Q: The target is translation machinery-associated protein 22 from Agaricomycetidae, or possibly one domain of it: MASQISIRRIERNRRKFVTAVHGLEEFEIDLKKAAKFLAQKFATGASVTKNPQGQDEIVVQGDVSNEILELIENNTGLFKGVPAANVEIVEEKKKKGE

The starting design is an 86-residue minibinder: SNLDEAAVERLVDQTVEVIRSLGRSEEFARNARESFLRLARRKETPRDPVDELIDRIPAMHKSEEERRRFEPVFRELEAYARAGEQ

A model of the two together, with the target as the first chain:
């Protein structure tokens, strides 16, 4: 099985979403450069963060899950060679914190 | 909600004007406009585009002075969001 890339669309409350991308490092992608590219592309904040399992992920402020998938599908820049077939978009909602 | 697309586009342009006033590159300003307008024109909307702008503007602040520069457009966006909740 090829490595899985997850794009989690996370609703923090009714007005705040973040998009978390995990798995890109297995495709030799520099996560800090990718975070900077995404922040500039979508005019928002993005950074490399540790998830609760201690793994690196890119957290982008806002709902850009579909847009990131499009970048991967189009082999845009840093995402060249990342297989779109390995990408899963996951919806996530936190009940507490409305 | 049924968004007034012209009103959202005006707010996007106001936001981009603030971005330019901060000395950000023209490439960044074009990216911002493209990204924000794409959200405004989505046919399937898990999210109101006004709410998305409300999320992104604070994430762009690099200082209190920048926050103050965005404040007028941010307040207008919040007013739209409150009106749409009724």
């Amino acid at each position: 099985m090829a490595s899985q890339i997850s794009i989690r669309r996370i609703e923090r409350n009714r007005r705040k979403f973040v998009t978390a991308v995990h798995g890109l490092e297995e495709f030799e992608i520099d996560l800090k450069k990718a975070a900077k590219f995404l922040a500039q592309k979508f005019a928002t904040g993005a950074s490399v963060t540790k998830n609760p399992q201690g793994q690196d992920e890119i957290v982008v402020q806002g709902d850009v899950s579909n847009e990131i998938l499009e970048l991967i599908e189009n082999n845009t820049g840093l995402f060249k060679g990342v297989p779109a077939a390995n990408v899963e978009i996951v919806e996530e909602k936190k009940k507490k914190g409305e | 909600s049924n968004l007034d697309e012209a009103a959202v586009e005006r707010l996007v342009d106001q936001t981009v004007e603030v971005i330019r006033s901060l000395g950000r590159s023209e490439e960044f300003a074009r990216n911002a406009r493209e990204s924000f307008l794409r959200l405004a024109r989505r046919k399937e909307t898990p999210r109101d585009p006004v709410d998305e702008l409300i999320d992104r503007i604070p994430a762009m602040h690099k200082s209190e002075e920048e926050r103050r520069r965005f404040e007028p457009v941010f307040r207008e966006l919040e007013a739209y969001a409150r009106a749409g909740e009724q």

Where do they meet?

A: Binder helix 2 lies against target Gln40 to Ala43 and reaches the target's acidic Asp63, Glu67 and Glu70. Helix 3 spans target Arg15 to Phe17, Phe42 to Thr44 and Gln61 to Asp63. The structures, and every verdict on whether binding strengthens, weakens or holds, are computed rather than measured. Each mutant is made from the best binder so far, the template, and compared with it.

Q: Binder Arg42 forms salt bridges with target Asp63 and Glu67. What does Arg42Ile do?

A: It is predicted to impair binding. Isoleucine only grazes target Glu67, and binder Glu52 now sits close to the like charge of target Asp63. This acidic patch probably needs a positive partner.

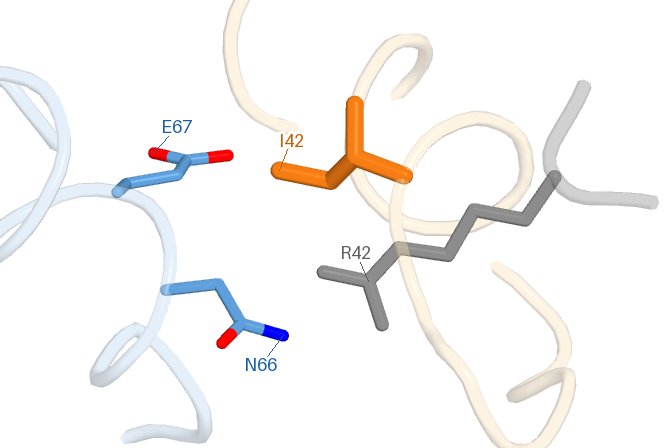
Arg42Ile near target Asn66 and Glu67, with the old binder laid onto the new pose, the old side chain gray, the new one orange and target residues blue. Dashes in these pictures mark polar contacts in a single prediction; only those that persist from model to model count as bonds in the text.

Q: Binder Arg47 hydrogen-bonds to the backbone of target Arg15 and rests on target Phe17, while binder Glu85 pairs with that same Arg15. What about Arg47Asn with Glu85Gln?

A: The pair is predicted to be tolerated, and the template stays. Asn47 touches both target residues, while Gln85 has no lasting contact. A new salt bridge from binder Asp55 to target Lys16 may offset the losses.

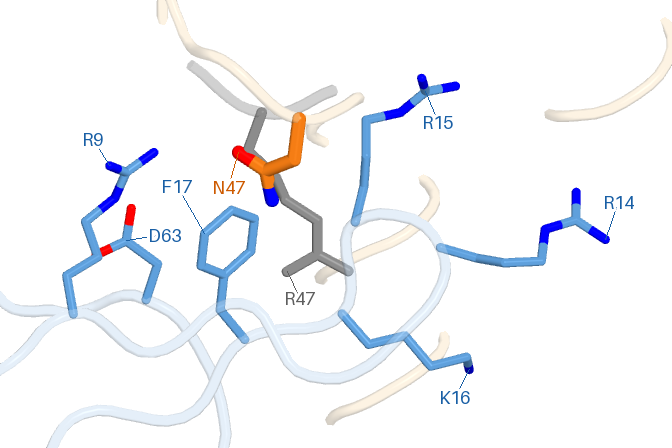
Arg47Asn beside target Arg15, Lys16 and Phe17.

Q: In helix 3, Arg56 hydrogen-bonds to the backbone of target Phe42 and lies against target Thr44. How does Arg56Glu fare?

A: Predicted affinity falls sharply. No reliable pose emerges, but glutamate cannot donate a hydrogen bond to a backbone carbonyl, which may be part of the cost.

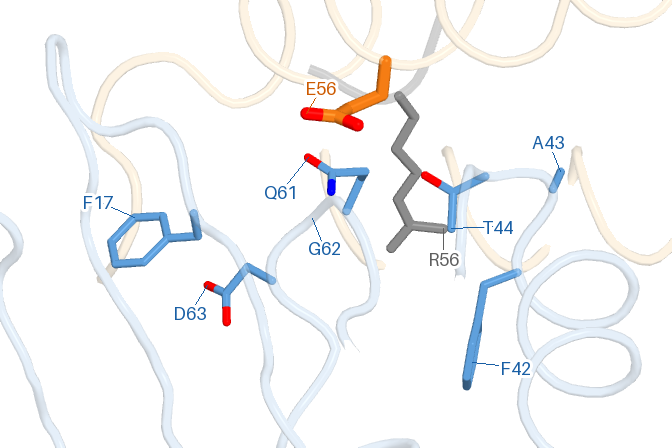
Arg56Glu among target Phe42, Thr44 and Asp63.

Q: Binder Phe28 touches target Gln40 and Ala43, and binder Ala59 touches target Gln61. What if Phe28Met and Ala59Leu accompany Arg56Leu?

A: That is predicted to be severely damaging, and the binder's placement is uncertain. Leucine cannot supply the hydrogen bond of Arg56, though any of the three edits could contribute.

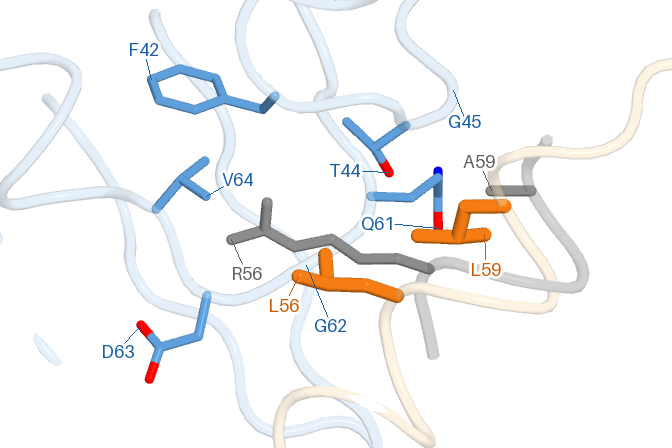
Arg56Leu and Ala59Leu near target Phe42, Thr44 and Gln61.

Q: Binder Asn31 bonds to the backbone of target Gln40 and touches target Lys41. What follows from Asn31Glu plus Arg47Val?

A: This mutant is expected to reduce affinity. Glu31 gains a salt bridge to target Lys41 and Val47 still meets target Phe17, but both positions lose their bonds to the target backbone, as does binder Arg56. New charge pairs apparently do not repay those losses.

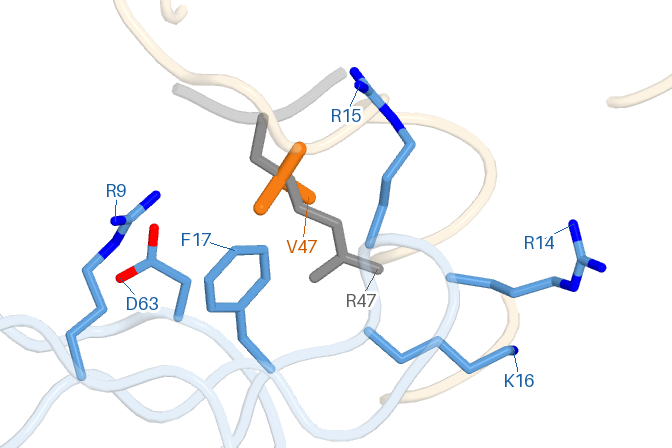
Arg47Val beside target Arg15 and Phe17.

Q: Arg38, in helix 2, leans on target Glu67 and pairs with target Glu70. And Arg38Phe?

A: It is predicted to destabilize the complex. There is no dependable pose to read, but an uncharged ring plausibly suits two glutamates poorly.

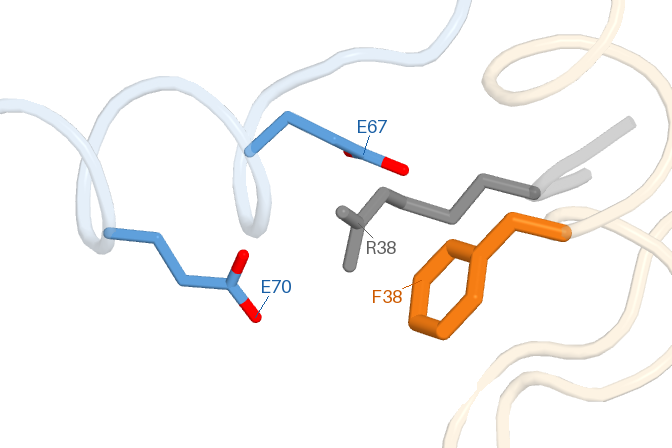
Arg38Phe with target Glu67 and Glu70.

Q: Binder Ser35 sits against target Phe42, whose backbone binder Arg56 holds. What happens with Ser35Glu and Arg56Tyr?

A: Predicted affinity drops steeply, and the new contacts cannot be assigned with confidence. Losing the arginine may again matter, though an added acid near the target's acidic patch could also hurt.

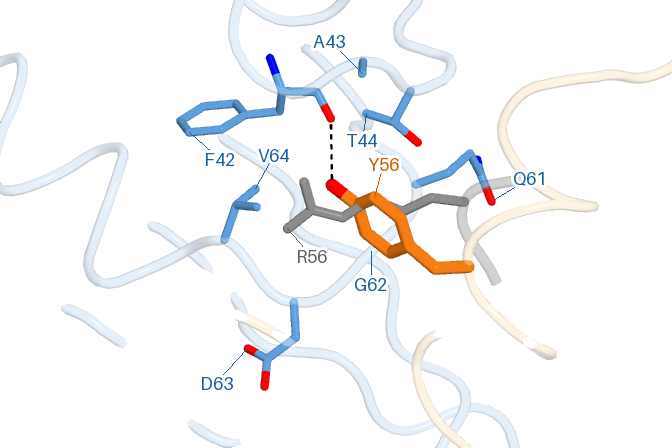
Arg56Tyr near target Phe42, Thr44 and Asp63.

Q: Binder Phe36 contacts target Ala43, while Glu9 in helix 1 has no steady partner on the target. What of Glu9Arg with Phe36Tyr?

A: Together they are predicted to improve binding, and this mutant becomes the template. Tyr36 keeps the packing and adds a hydrogen bond to the backbone of target Ala43, while binder Met60 gains contact with target Thr44. Binder Arg9 stays off the interface, so the new hydroxyl is the likelier cause, although it is not tested alone.

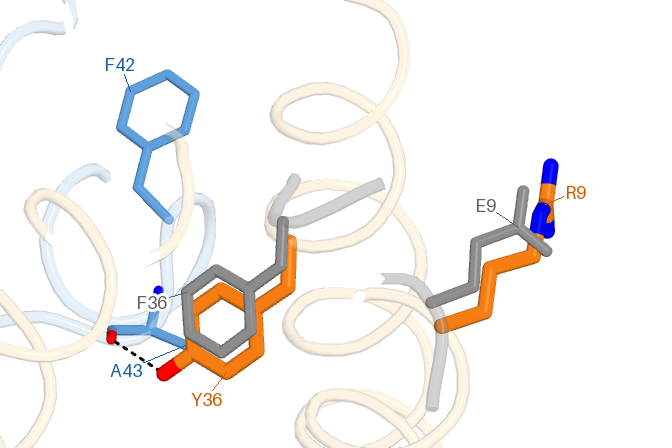
Phe36Tyr and Glu9Arg, with target Phe42 and Ala43.

Q: Binder Asp51 forms a salt bridge with target Arg15. How does Asp51Glu do alongside Arg56Ser?

A: The combination is predicted to impair binding greatly. The pose shifts, with Glu51 moving to target Lys16 and Ser56 bonding to target Thr44, and binder Arg38 and Arg47 lose contacts. Serine may be too short to hold the original arrangement, but the edits are not separated.

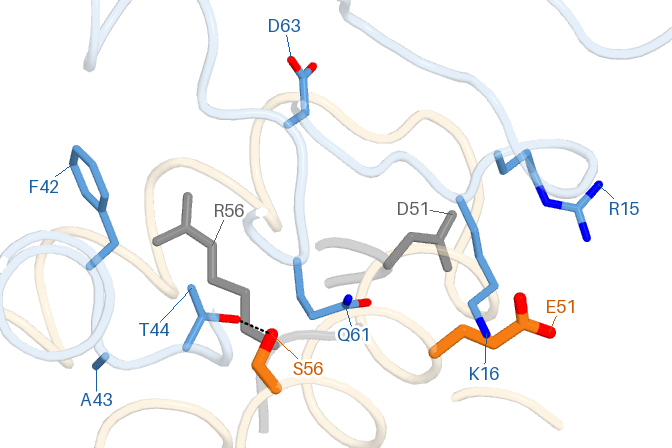
Arg56Ser and Asp51Glu with target Arg15, Lys16, Phe42 and Thr44.

Q: Binder Leu22 and His61 make no steady target contact, and Phe28 covers target Gln40 and Ala43. What do Leu22Ile, Phe28Trp and His61Ile give?

A: Predicted affinity rises, and all three enter the template. Trp28 covers the same two residues and neither isoleucine engages the target, so the contacts do not explain the gain.

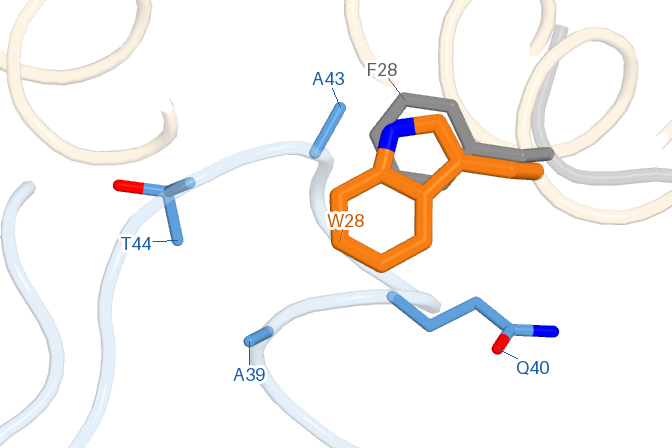
Phe28Trp by target Gln40 and Ala43.

Q: Binder Tyr36 both touches target Ala43 and bonds to its backbone. What about Tyr36His?

A: Predicted affinity is essentially unchanged, so tyrosine stays. His36 bonds to the backbones of target Phe42 and Ala43, and binder Trp28 and Ser35 add hydrogen bonds. Either polar ring seems to serve, and extra bonds need not mean a gain.

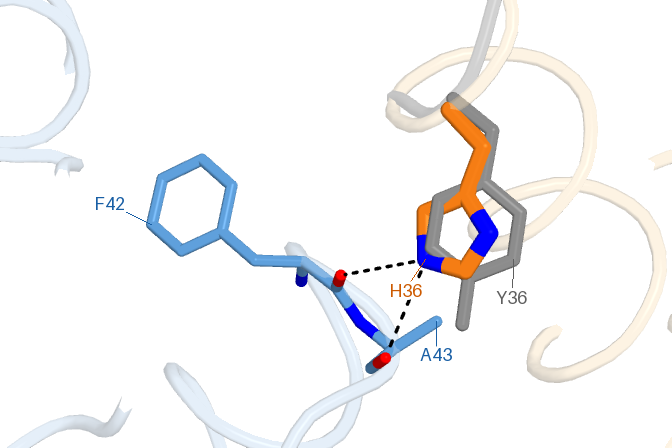
Tyr36His beside target Phe42 and Ala43.

Q: Binder Trp28 lies on target Gln40 and Ala43, and binder Met60 on target Ala43 and Thr44. How about Trp28Phe with Met60Phe?

A: This is predicted to be advantageous, and both edits carry forward. Each ring keeps its position's partners. Binder Arg38 gains a salt bridge to target Glu67, while binder Arg47 loses its backbone bond. Phe60 may fit this small-residue surface more firmly than flexible methionine, but its share is unknown.

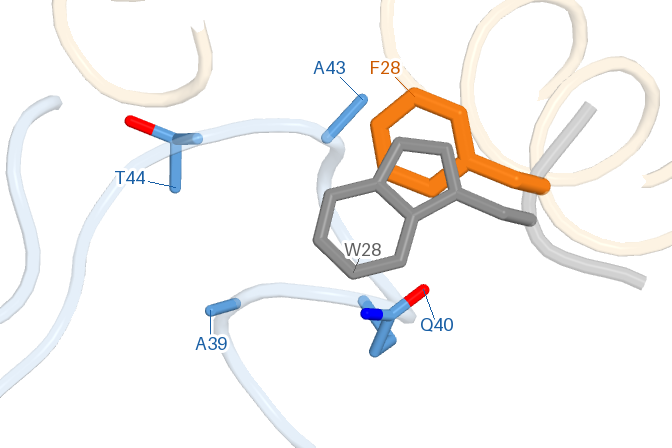
Trp28Phe by target Gln40, Ala43 and Thr44.

Q: Binder Glu52 fits against target Gly62 and Asp63, bonding to the latter's backbone. What if Glu52Asn is combined with Phe28Thr?

A: They are expected to reduce affinity substantially. Neither new residue holds a target contact, and binder Phe60 loses target Thr44. Both replacements may simply lack the reach.

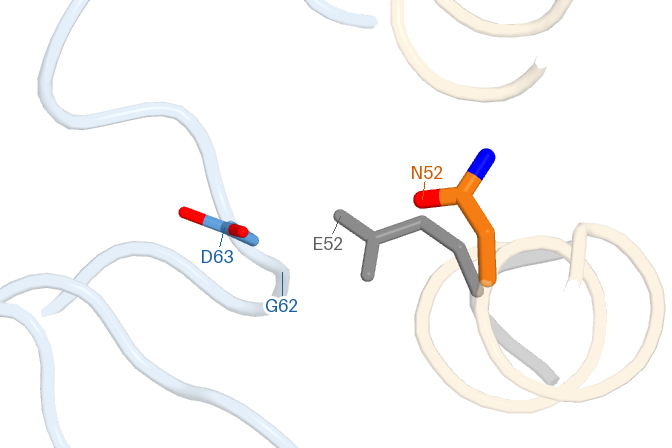
Glu52Asn with target Gly62 and Asp63.

Q: Binder Arg56 still engages target Phe42 and Thr44. What does Arg56Glu do on this template?

A: It is predicted to be damaging, though less so than before. Glu56 lies against target Thr44, Gln61 and Gly62 but lacks the bond to target Phe42, which supports the idea that packing cannot replace a donor here.

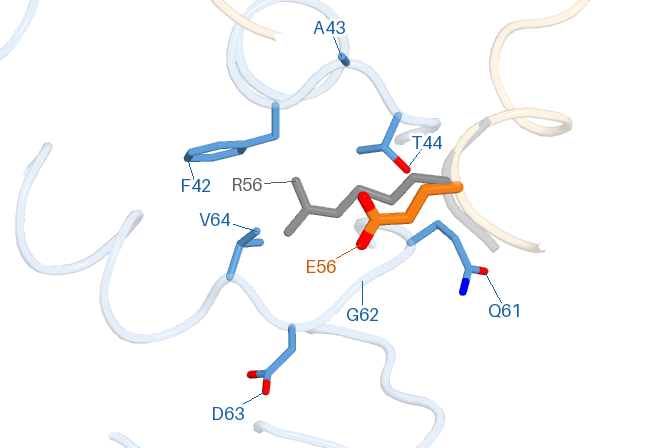
Arg56Glu among target Phe42, Thr44, Gln61 and Gly62.

Q: Pro49, in helix 3, has no lasting contact with the target. What comes of Pro49Trp?

A: It is expected to enhance affinity and joins the template. Trp49 has no lasting contact either, but binder Lys43 now pairs with target Asp63 and binder Asp48 settles against target Arg15, while binder Asp55, Ala59 and Phe60 lose some packing. The effect looks indirect, perhaps because replacing proline lets the start of the helix adjust.

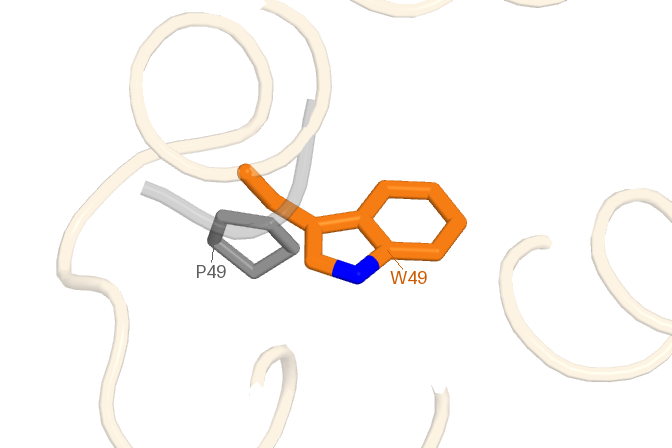
Pro49Trp, with no target residue near enough to draw.

Q: Binder Ala32 brushes target Ala43, binder Ala59 brushes target Thr44 and Gly45, and binder Glu52 holds the backbone of target Asp63. What about Ala32Gly, Glu52Ile and Ala59Arg?

A: They are predicted to destabilize the complex severely, leaving no trustworthy pose. A lost hydrogen bond, a helix loosened by glycine or crowding by arginine could each be responsible.

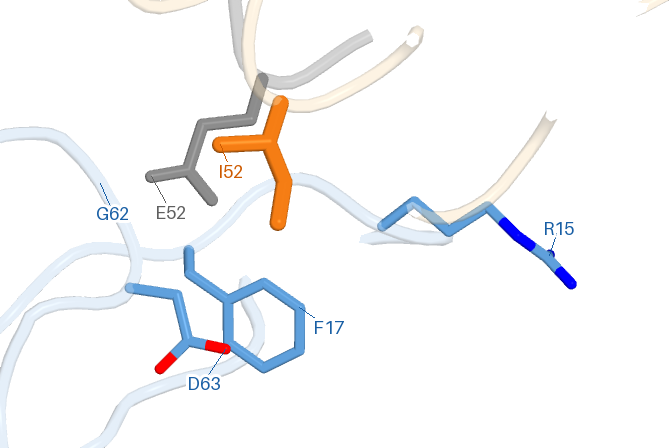
Glu52Ile near target Gly62 and Asp63.

Q: And Glu52Asp alone, at that same contact with target Gly62 and Asp63?

A: It is predicted to be tolerated, without displacing the template. Asp52 gives up the packing but keeps the backbone bond, and it no longer crowds the charge of target Asp63. That bond may be what matters most here.

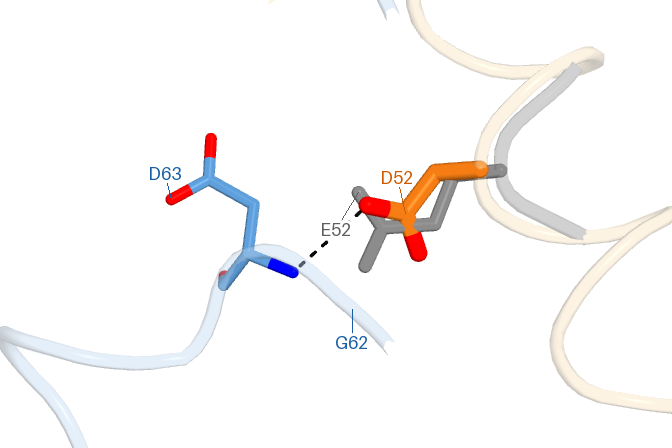
Glu52Asp beside target Gly62 and Asp63.

Q: Binder Arg47 now only skims target Arg15, while binder Asp48 forms a salt bridge with it. What do Arg47Lys and Asp48Ser do?

A: Predicted affinity holds about level, and the template is kept. Both new residues rest against target Arg15 without the salt bridge, suggesting that this charge pair is dispensable.

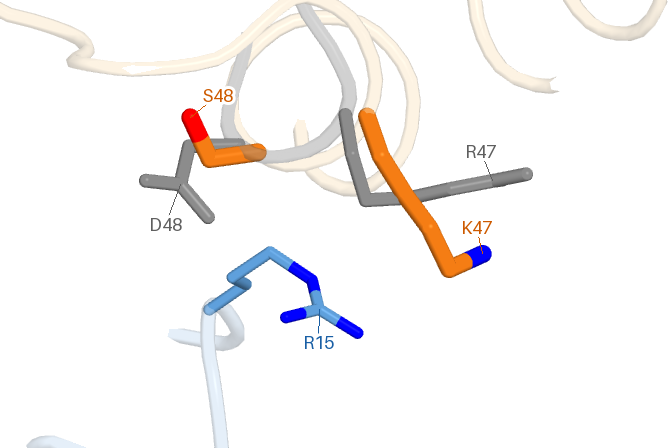
Asp48Ser and Arg47Lys with target Arg15.

Q: Lys43, in a binder loop, pairs with target Asp63 near target Arg9. What if Lys43Arg joins Phe28Met and Arg56Leu, at the contacts with target Gln40 to Thr44?

A: A large fall in affinity is predicted. Met28 keeps its partners, and Arg43 keeps the salt bridge but approaches target Arg15, another positive charge. Leu56 touches target Thr44 and Gln61 without the backbone bond, and binder Arg38 and Arg42 each lose a salt bridge. Losing Arg56 is a likely contributor, though not isolated here.

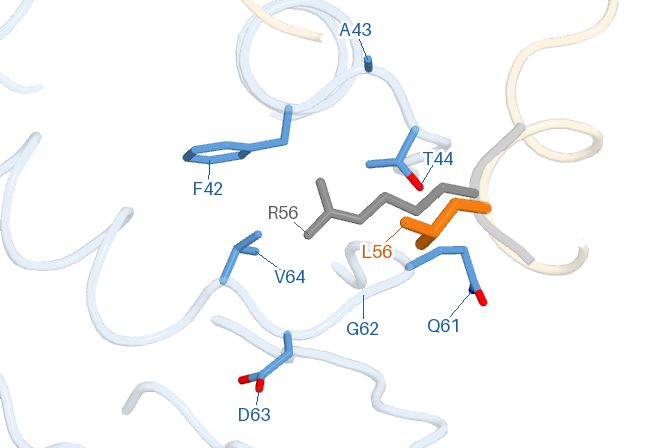
Arg56Leu near target Phe42, Thr44 and Gln61.

Q: Which design comes out best overall?

A: It is the template that took up Pro49Trp: SNLDEAAVRRLVDQTVEVIRSIGRSEEFARNARESYLRLARRKETPRDWVDELIDRIPAFIKSEEERRRFEPVFRELEAYARAGEQ

It differs from the start by Glu9Arg, Leu22Ile, Phe36Tyr, Pro49Trp, Met60Phe and His61Ile, with position 28 back at phenylalanine. It is predicted to bind far better than the starting design, with a confidently modelled interface.

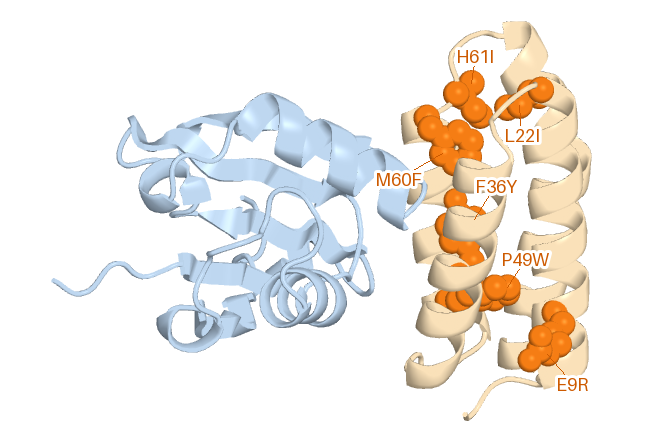
The final complex, with the target pale blue, the binder pale orange and side chains that differ from the start as orange spheres.

Q: So what does this target want from a binder?

A: The predictions favor side chains that hydrogen-bond to its backbone: Arg56 to target Phe42, tyrosine or histidine at 36 to target Ala43, and glutamate or aspartate at 52 to target Asp63. Binder Asn31 may serve likewise at target Gln40. They also favor arginines at binder positions 38 and 42 facing the acidic patch, aromatic rings at 28 and 60 around target Ala43, and tryptophan over proline at 49, off the interface. Contacts around target Arg15 appear more forgiving.

They argue against hydrophobic replacements at binder positions 38 and 42 and, less certainly, against a small residue at 28 or a non-acidic one at 52. Above all they favor keeping Arg56, since every mutant that replaces it is predicted to impair binding.